Binder substitutions against a salmonid BRCA1-associated ATM activator 1-like protein

The target is BRCA1-associated ATM activator 1-like from Salmoninae, possibly a single domain of it.

Target sequence: MDSECLVLLPRVCAVLADPRQSLPDDTSFEKLLDWFTGLTKEDHGLALLESCPCLVDYISTVCLDKTTDPSMLSFSLKLSGLLAASQHGFNLLQDRSILGVAYDSARWQVAGLWEDPSVRIGWIHGLSSMMRHTQAFHFLDRA

Starting binder sequence: MREDLQEFIDELLEALEEELREDADEPLAKFLNRLAKAVLRRAAKGDVDEDDEEEFLEEVKRLVKEYLKEYAEEKARRRRRRRRRRRS

Co-folded model of the target and the binder:
């Protein structure tokens, strides 16, 4: 694990928690997700992400707000799938009752957010991550 | 068996992603809501054996069949409504 990651992750969390509500552009979200995805492939990288309560807090704040920004929702859905792909990450999100709300497509239809393609794509990417990792994780655990 | 399940899931997810780029219609949204509930139910079990995996696969296949049936019925209804409007 690179010591630079230990310094950068808290700074990223501070940006995500910024109360001024500035919207990062789509390129910034894409870069963050790429970085997080890369971390999940490194030794202890997923555990590092799970140790950051700001990620679960951010997902909760965005997904429980029906008036949230579509780009923030898309990012939160993708991130929730990345975290929920492991049993521990799934439990962290389930303890907050996030996943049933986030993956209720009718909720987003009523909110008017489902009409945004970025929301639908974030939604299916997050679900896909859960489907693929849950399958592989259980098989690897038993081997 | 693990490769067979993974291949089916991968093909399904690729097809759904492509459809979702263009469509937000009601039959697709209903199918996806049902699929998500099945995924979350399975993930909540924690300790999943081969019988559980096969049961999940069969549920997904059943949901896909229901979606395709509803999709075909919706298209037929839209065609009948358009024909009635044009006869006036």
């Amino acid at each position: 694990m690179d010591s630079e990651c230990l310094v950068l992750l808290p700074r990223v969390c501070a940006v995500l928690a910024d109360p001024r509500q500035s919207l990062p552009d789509d390129t910034s979200f894409e870069k963050l997700l790429d970085w997080f995805t890369g971390l999940t492939k490194e030794d202890h990288g997923l555990a590092l992400l799970e140790s950051c309560p700001c990620l679960v807090d951010y997902i909760s704040t965005v997904c429980l707000d029906k008036t949230t920004d579509p780009s923030m929702l898309s990012f939160s859905l993708k991130l929730s799938g990345l975290l929920a792909a492991s049993q521990h990450g799934f439990n962290l999100l389930q303890d907050r009752s996030i996943l049933g709300v986030a993956y209720d497509s009718a909720r987003w239809q009523v909110a008017g957010l489902w009409e945004d393609p970025s929301v639908r794509i974030g939604w299916i990417h997050g679900l896909s991550s859960m489907m693929r990792h849950t399958q592989a994780f259980h098989f690897l655990d038993r081997a | 068996m693990r490769e067979d399940l993974q291949e089916f899931i991968d093909e399904l997810l690729e097809a759904l992603e492509e459809e979702l780029r263009e469509d937000a219609d009601e039959p697709l949204a209903k199918f996806l809501n049902r699929l998500a509930k099945a995924v979350l139910r399975r993930a909540a079990k924690g300790d999943v054996d081969e019988d559980d995996e096969e049961e999940f696969l069969e549920e997904v296949k059943r949901l896909v069949k229901e979606y395709l049936k509803e999709y075909a019925e919706e298209k037929a209804r839209r065609r009948r409504r358009r024909r009635r409007r044009r006869r006036s």

All structures and binding changes here are computed by a model, and none is measured.

Problem. Is a variant with L to A at position 20 and G to M at position 46 predicted to bind more or less avidly than the starting binder?

Solution. More avidly, by prediction, so it becomes the current lead. In the binder's first helix, A20 gives up leucine's packing against target R120 and I124 but keeps the backbone hydrogen bond to R120. In a loop, M46 rests against target Q87, which glycine only grazed. Binder E26 also gains a hydrogen bond to target Q109. Methionine's reach or a small adjustment of fit may help, but neither substitution is tested alone.

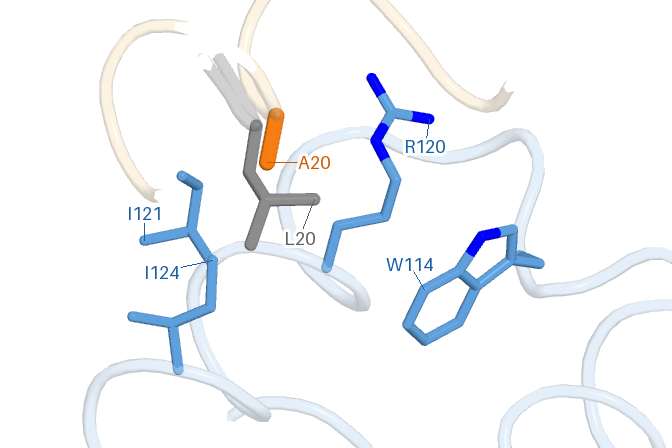
L to A at binder position 20 near target W114, R120, I121 and I124, with the old side chain gray, the new one orange and target residues blue. Throughout, dashed lines are the polar contacts of just the one model drawn; the text follows the consensus of the predictions, so the two can differ.

Problem. Consider A to L at position 20, R to E at 21, L to F at 40 and V to G at 48. Are they worth making?

Solution. Probably not; binding is predicted to fall far below that of the current lead. L20 recovers its contacts with target R120 and I124, and F40, in the second helix, adds target Y103 to leucine's partners L99 and M130. However, E21 reverses a charge and loosens contact with target I121, and the bond to target Q109 disappears. Position 48 has no steady partner either way, though glycine could loosen its loop. Added contacts at some positions do not guarantee a better whole.

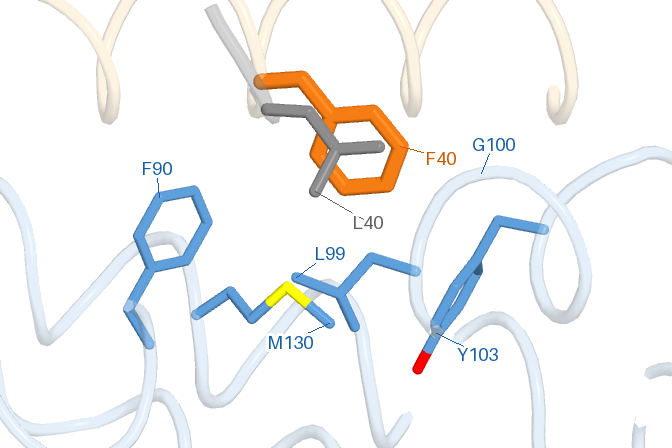
L to F at binder position 40, with target F90, L99, Y103 and M130.

Problem. Would you regret ordering L to I at position 5 with E to Q at 17?

Solution. Probably, as predicted binding is weaker than the current lead's. Position 5 makes no steady contact before or after. Binder E17 lies against target I121 and H125 and hydrogen bonds to H125, whereas Q17 trades these for contact with I124. A carboxylate may suit the histidine better than a neutral amide does.

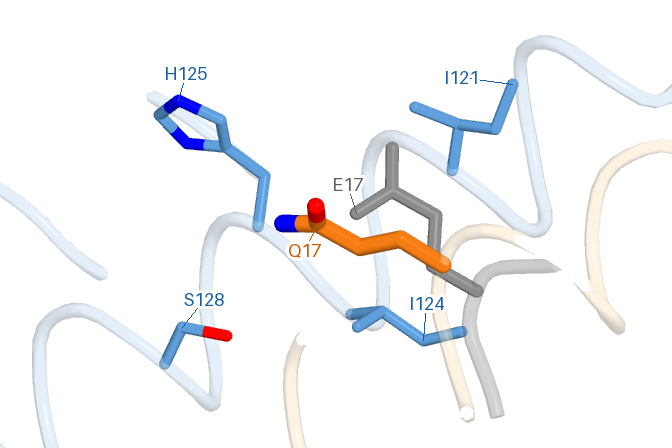
E to Q at binder position 17, with target I121, I124, H125 and S128.

Problem. Does a variant with L to G at position 13, E to Y at 26, A to T at 43 and A to Y at 44 bind more or less avidly than the current lead?

Solution. Far less avidly, the model predicts, and it cannot place the binder reliably. In the current lead, L13 touches target S128, E26 bonds to target Q109, and both alanines sit against target F90. Glycine tends to destabilize helices, and larger residues may crowd F90, but the cause remains uncertain.

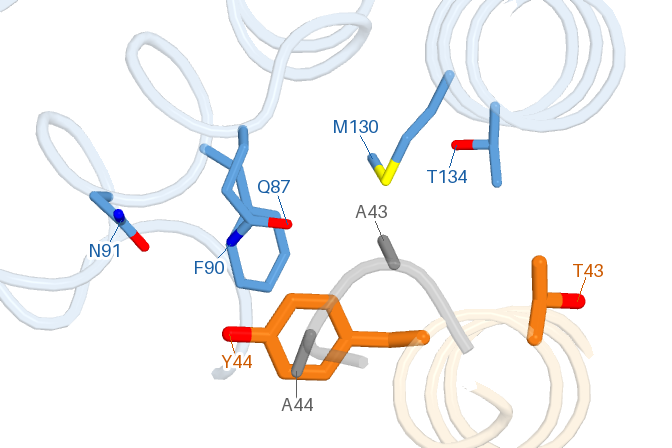
A to T at binder position 43 and A to Y at 44, overlaid on the earlier pose near target Q87, F90 and M130.

Problem. Is it worth combining R to A at position 21 with L to R at 32?

Solution. Probably not; a large drop in binding is predicted, with no dependable docking. Binder R21 ordinarily touches target I121, while L32 nestles among target W114, W123 and I124. Putting a charge into that hydrophobic cluster is the likelier problem, although shortening residue 21 may contribute.

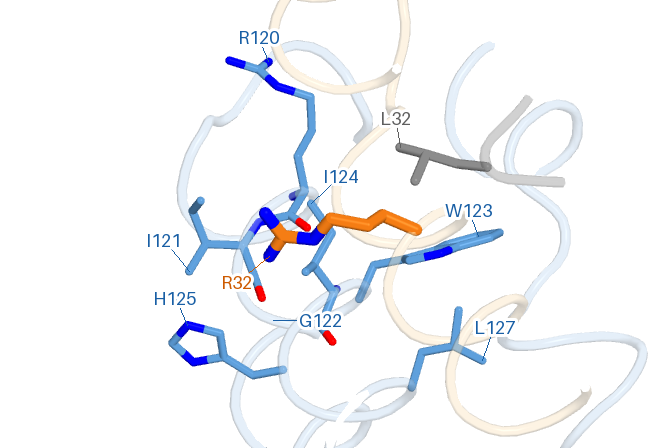
L to R at binder position 32, overlaid on the earlier pose near target R120, W123, I124 and L127.

Problem. Would you regret A to F at position 24, N to F at 33, A to V at 36 and V to L at 48?

Solution. Probably; computed binding is much worse, and the binder shifts. Loop residue F24 extends from target R120 to W114, W123 and I124. F33 exchanges a hydrogen bond to the target's S105 backbone for nonpolar contacts including W123 and L127. V36 keeps target L127 but leaves Y103 and W123 for M131, and L48 finds no steady partner. Binder D23 and E26 lose their hydrogen bonds too, suggesting that the added bulk displaces a fit that was already close.

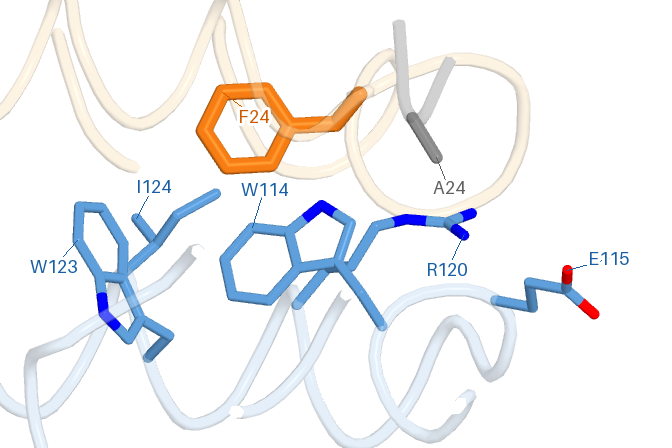
A to F at binder position 24, with target W114, R120, W123 and I124.

Problem. With N to P at position 33 and E to D at 53, is the variant more or less avid than the current lead?

Solution. It is predicted to be far less avid, and its placement is uncertain. Proline cannot supply the N33 side chain's hydrogen bond to target S105, and it may kink the second helix. E53, in the third helix, only brushes target H138 and F139, so shortening it seems the lesser suspect.

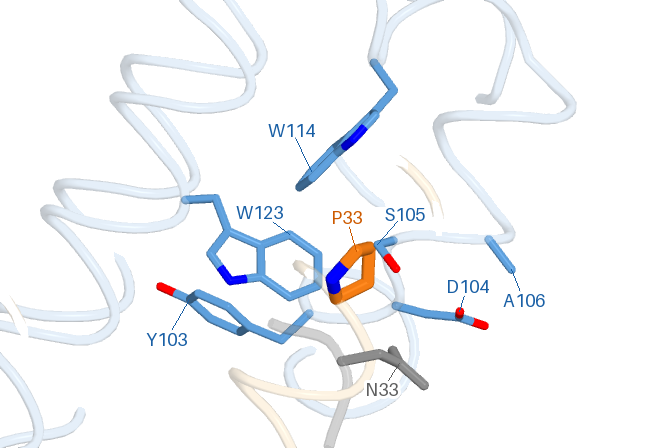
N to P at binder position 33, overlaid on the earlier pose near target Y103, S105, W114 and W123.

Problem. Is there a case for L to D at position 13, N to H at 33, D to H at 49 and E to K at 53?

Solution. Probably not; predicted binding drops sharply, and no credible complex emerges. Aspartate is a poorer helix former than the leucine facing target S128, and histidine may not reproduce the bond from N33 to target S105. Positions 49 and 53 have little or no target contact in the current lead, though both substitutions remove negative charge. The effects cannot be separated.

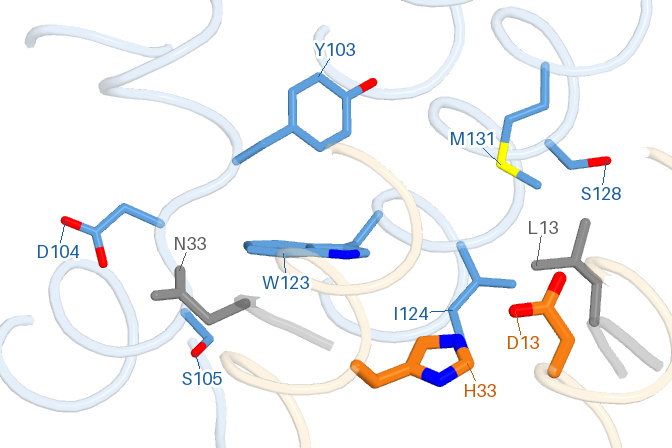
N to H at binder position 33 and L to D at 13, overlaid on the earlier pose near target S105, W123, I124 and S128.

Problem. Would you regret ordering R to K at position 2, L to Q at 5, L to R at 32 and E to R at 53?

Solution. Probably, since binding is expected to be far weaker, with no trustworthy arrangement of the chains. Binder positions 2, 5 and 53 contribute little contact in the current lead. Arginine again replaces the leucine beside target W114, W123 and I124. The same result with different accompanying substitutions strengthens the inference that this site wants a hydrophobic side chain.

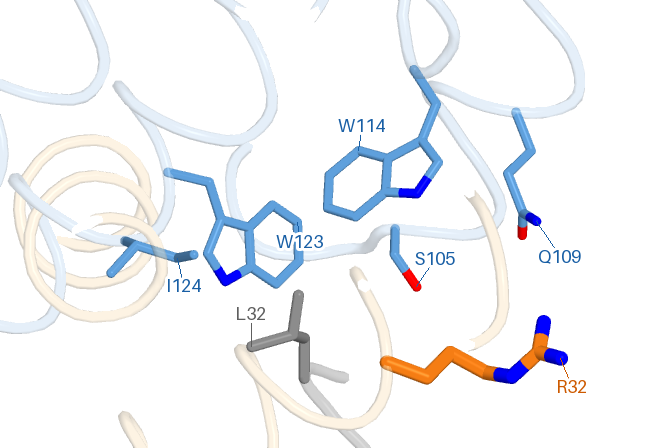
L to R at binder position 32, overlaid on the earlier pose near target W114, W123 and I124.

Problem. Does a variant with I to V at position 9, L to E at 13, E to Q at 26 and L to F at 40 bind more or less avidly than the current lead?

Solution. More avidly, by prediction, and it becomes the current lead, carrying these substitutions along with A20 and M46. V9 keeps target M131 and adds S128 and R132. E13 retains target S128, reaches H125 and forms a salt bridge with R132, a charge pairing that leucine cannot offer. Q26 preserves the hydrogen bond to target Q109. The F40 ring adds target Y103 and L127 to L99 and M130. Better charge pairing and fuller hydrophobic packing are plausible reasons, but F40 also appears in a much weaker variant, and no substitution earns the credit alone.

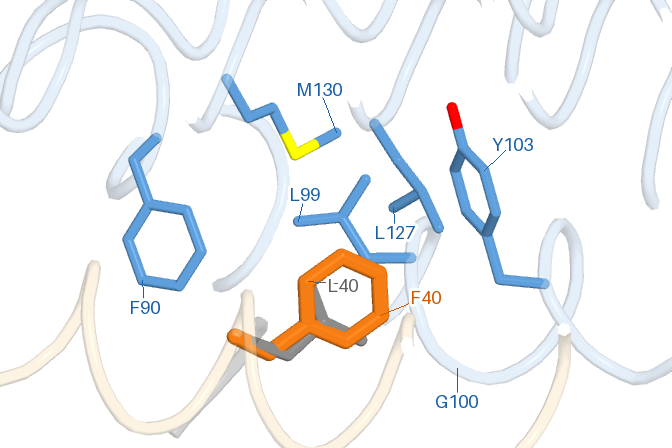
L to F at binder position 40, with target L99, Y103, L127 and M130.

Problem. Are E to N at position 13 and V to H at 48 worth making?

Solution. Probably not; a steep fall in binding is predicted. N13 hydrogen bonds to target S128 but loses H125 and the R132 salt bridge, and binder V9 loses S128 and R132. H48 settles against target H138, which valine only skimmed, and forms a backbone hydrogen bond with target R142. These new contacts apparently do not compensate, and histidine may carry a cost of its own.

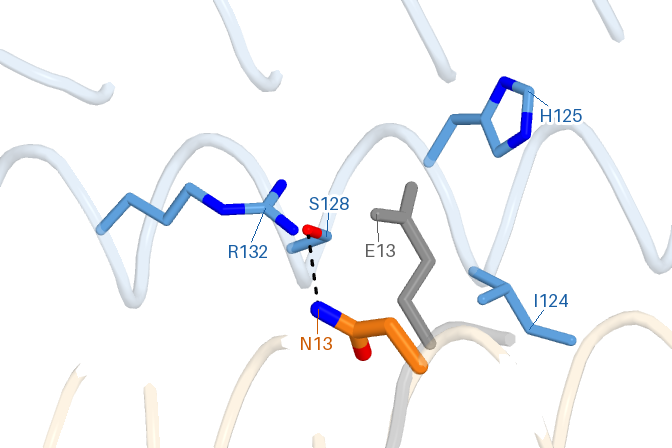
E to N at binder position 13, with target H125, S128 and R132.

Problem. Would you regret E to S at position 13, E to H at 17, E to D at 22 and A to S at 43?

Solution. Probably; modelled binding is far worse, and the binder docks differently. Residues 13, 17 and 22 now have no steady contact, and S43 leaves target F90 to hover near S105 and W123. Removing the glutamates that hold target R132 and H125 may release the first helix, while residue 22 had only grazed target R120.

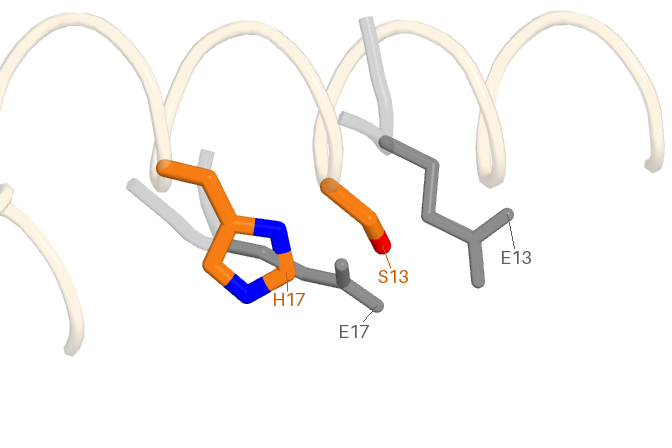
E to S at binder position 13 and E to H at 17, with the old binder overlaid on the new pose and no target residue near enough to draw.

Problem. Do E to D at position 17 and V to A at 39 make the binder more or less avid than the current lead?

Solution. Much less avid, according to the prediction, which leaves the binding mode unresolved. Aspartate keeps the charge but may be too short to bond to target H125. Alanine would fill less of the space that V39 occupies against target L127, M130 and M131. Either loss of reach could matter.

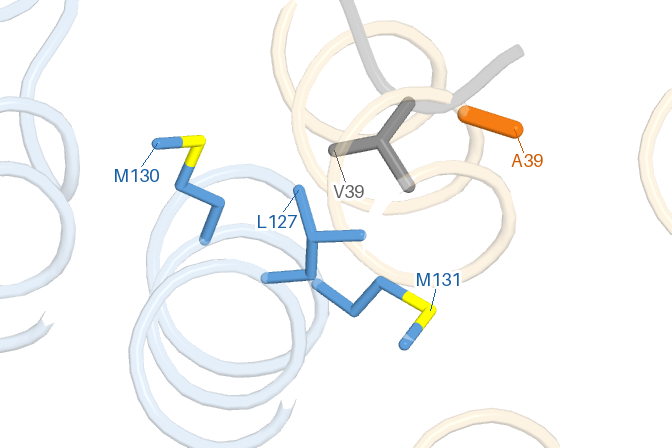
V to A at binder position 39, overlaid on the earlier pose near target L127, M130 and M131.

Problem. Is L to I at position 5 worth pairing with E to N at 13?

Solution. Probably not; binding is predicted to fall. Residue 5 moves from target Q135 to F137, and N13 again bonds to target S128 while losing H125 and the R132 salt bridge. That shared loss points to a role for glutamate. The decline is smaller than when N13 accompanies H48, so the other substitution matters as well.

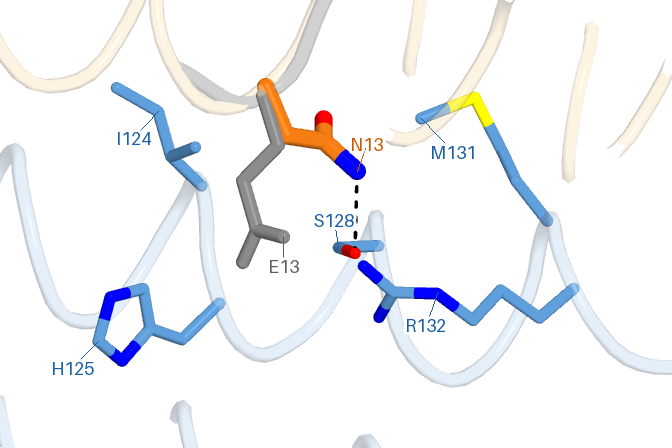
E to N at binder position 13, with target H125, S128, M131 and R132.

Problem. Would you regret R to F at position 2, D to S at 10, R to S at 42 and V to L at 48?

Solution. Probably; predicted binding is much poorer, and the model settles on no reliable complex. In the current lead, R2 touches target Q135 and F139, D10 forms a salt bridge with target R132, R42 hydrogen bonds to the target's M131 backbone, and V48 is marginal. Serine lacks both aspartate's charge and arginine's reach, so two polar anchors may go at once.

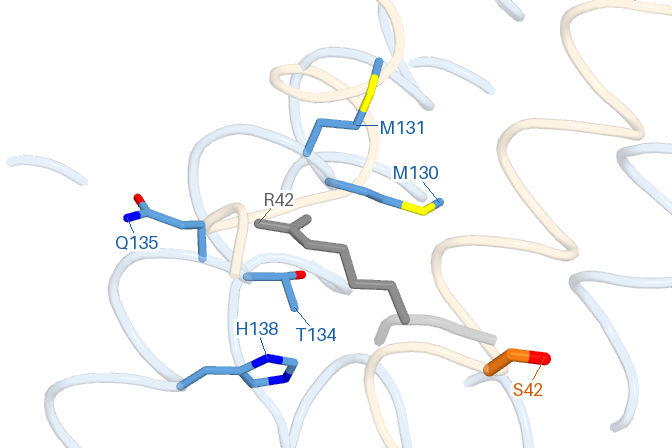
R to S at binder position 42, overlaid on the earlier pose near target M131, T134, Q135 and H138.

Problem. Is a variant with V to S at position 9, D to E at 23, L to Y at 35 and F to W at 56 more or less avid than the current lead?

Solution. Less avid, by prediction. S9 loses target S128 and R132 and hardly reaches M131. E23 keeps the backbone hydrogen bond to target R120, while Y35 and W56 still meet only target L127 and M131, respectively. The lost nonpolar packing at position 9 is the most visible explanation, although the larger rings could also strain the fit.

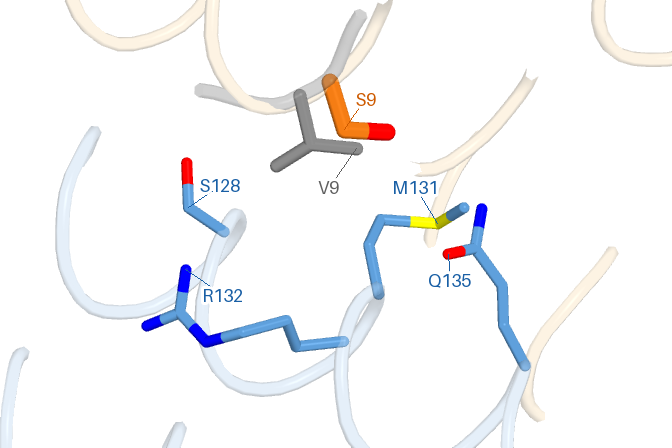
V to S at binder position 9, with target S128, M131, R132 and Q135.

The best design overall is the current lead, with V9, E13, A20, Q26, F40 and M46. It is predicted to bind far better than the starting binder, and its interface is modelled with confidence.

Final binder sequence: MREDLQEFVDELEEALEEEAREDADQPLAKFLNRLAKAVFRRAAKMDVDEDDEEEFLEEVKRLVKEYLKEYAEEKARRRRRRRRRRRS

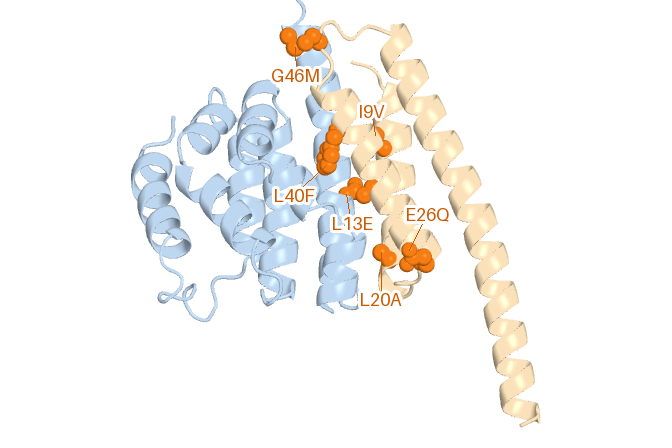
The final complex, with the target pale blue, the binder pale orange and side chains that differ from the start as orange spheres.

The predictions favor a hydrophobic second helix: leucine at binder position 32 against target W114, W123 and I124, valine at 39 against L127, M130 and M131, and leucine or, in the best combination, phenylalanine at 40 against L99 and M130. They favor retaining small residues at binder positions 24, 36, 43 and 44, the last two facing target F90. The first helix does best with a nonpolar residue at 9 against target M131, D10 and E13 paired with target R132, and E17 bonded to target H125. Binder Q26, N33 and R42 supply hydrogen bonds to target Q109, S105 and M131.

Since every variant combines substitutions, these preferences are inferences. The predictions argue against a charge at binder position 32, against replacing N33, against shortening or neutralizing the glutamates at 13 and 17, and against adding bulk where the fit is already close.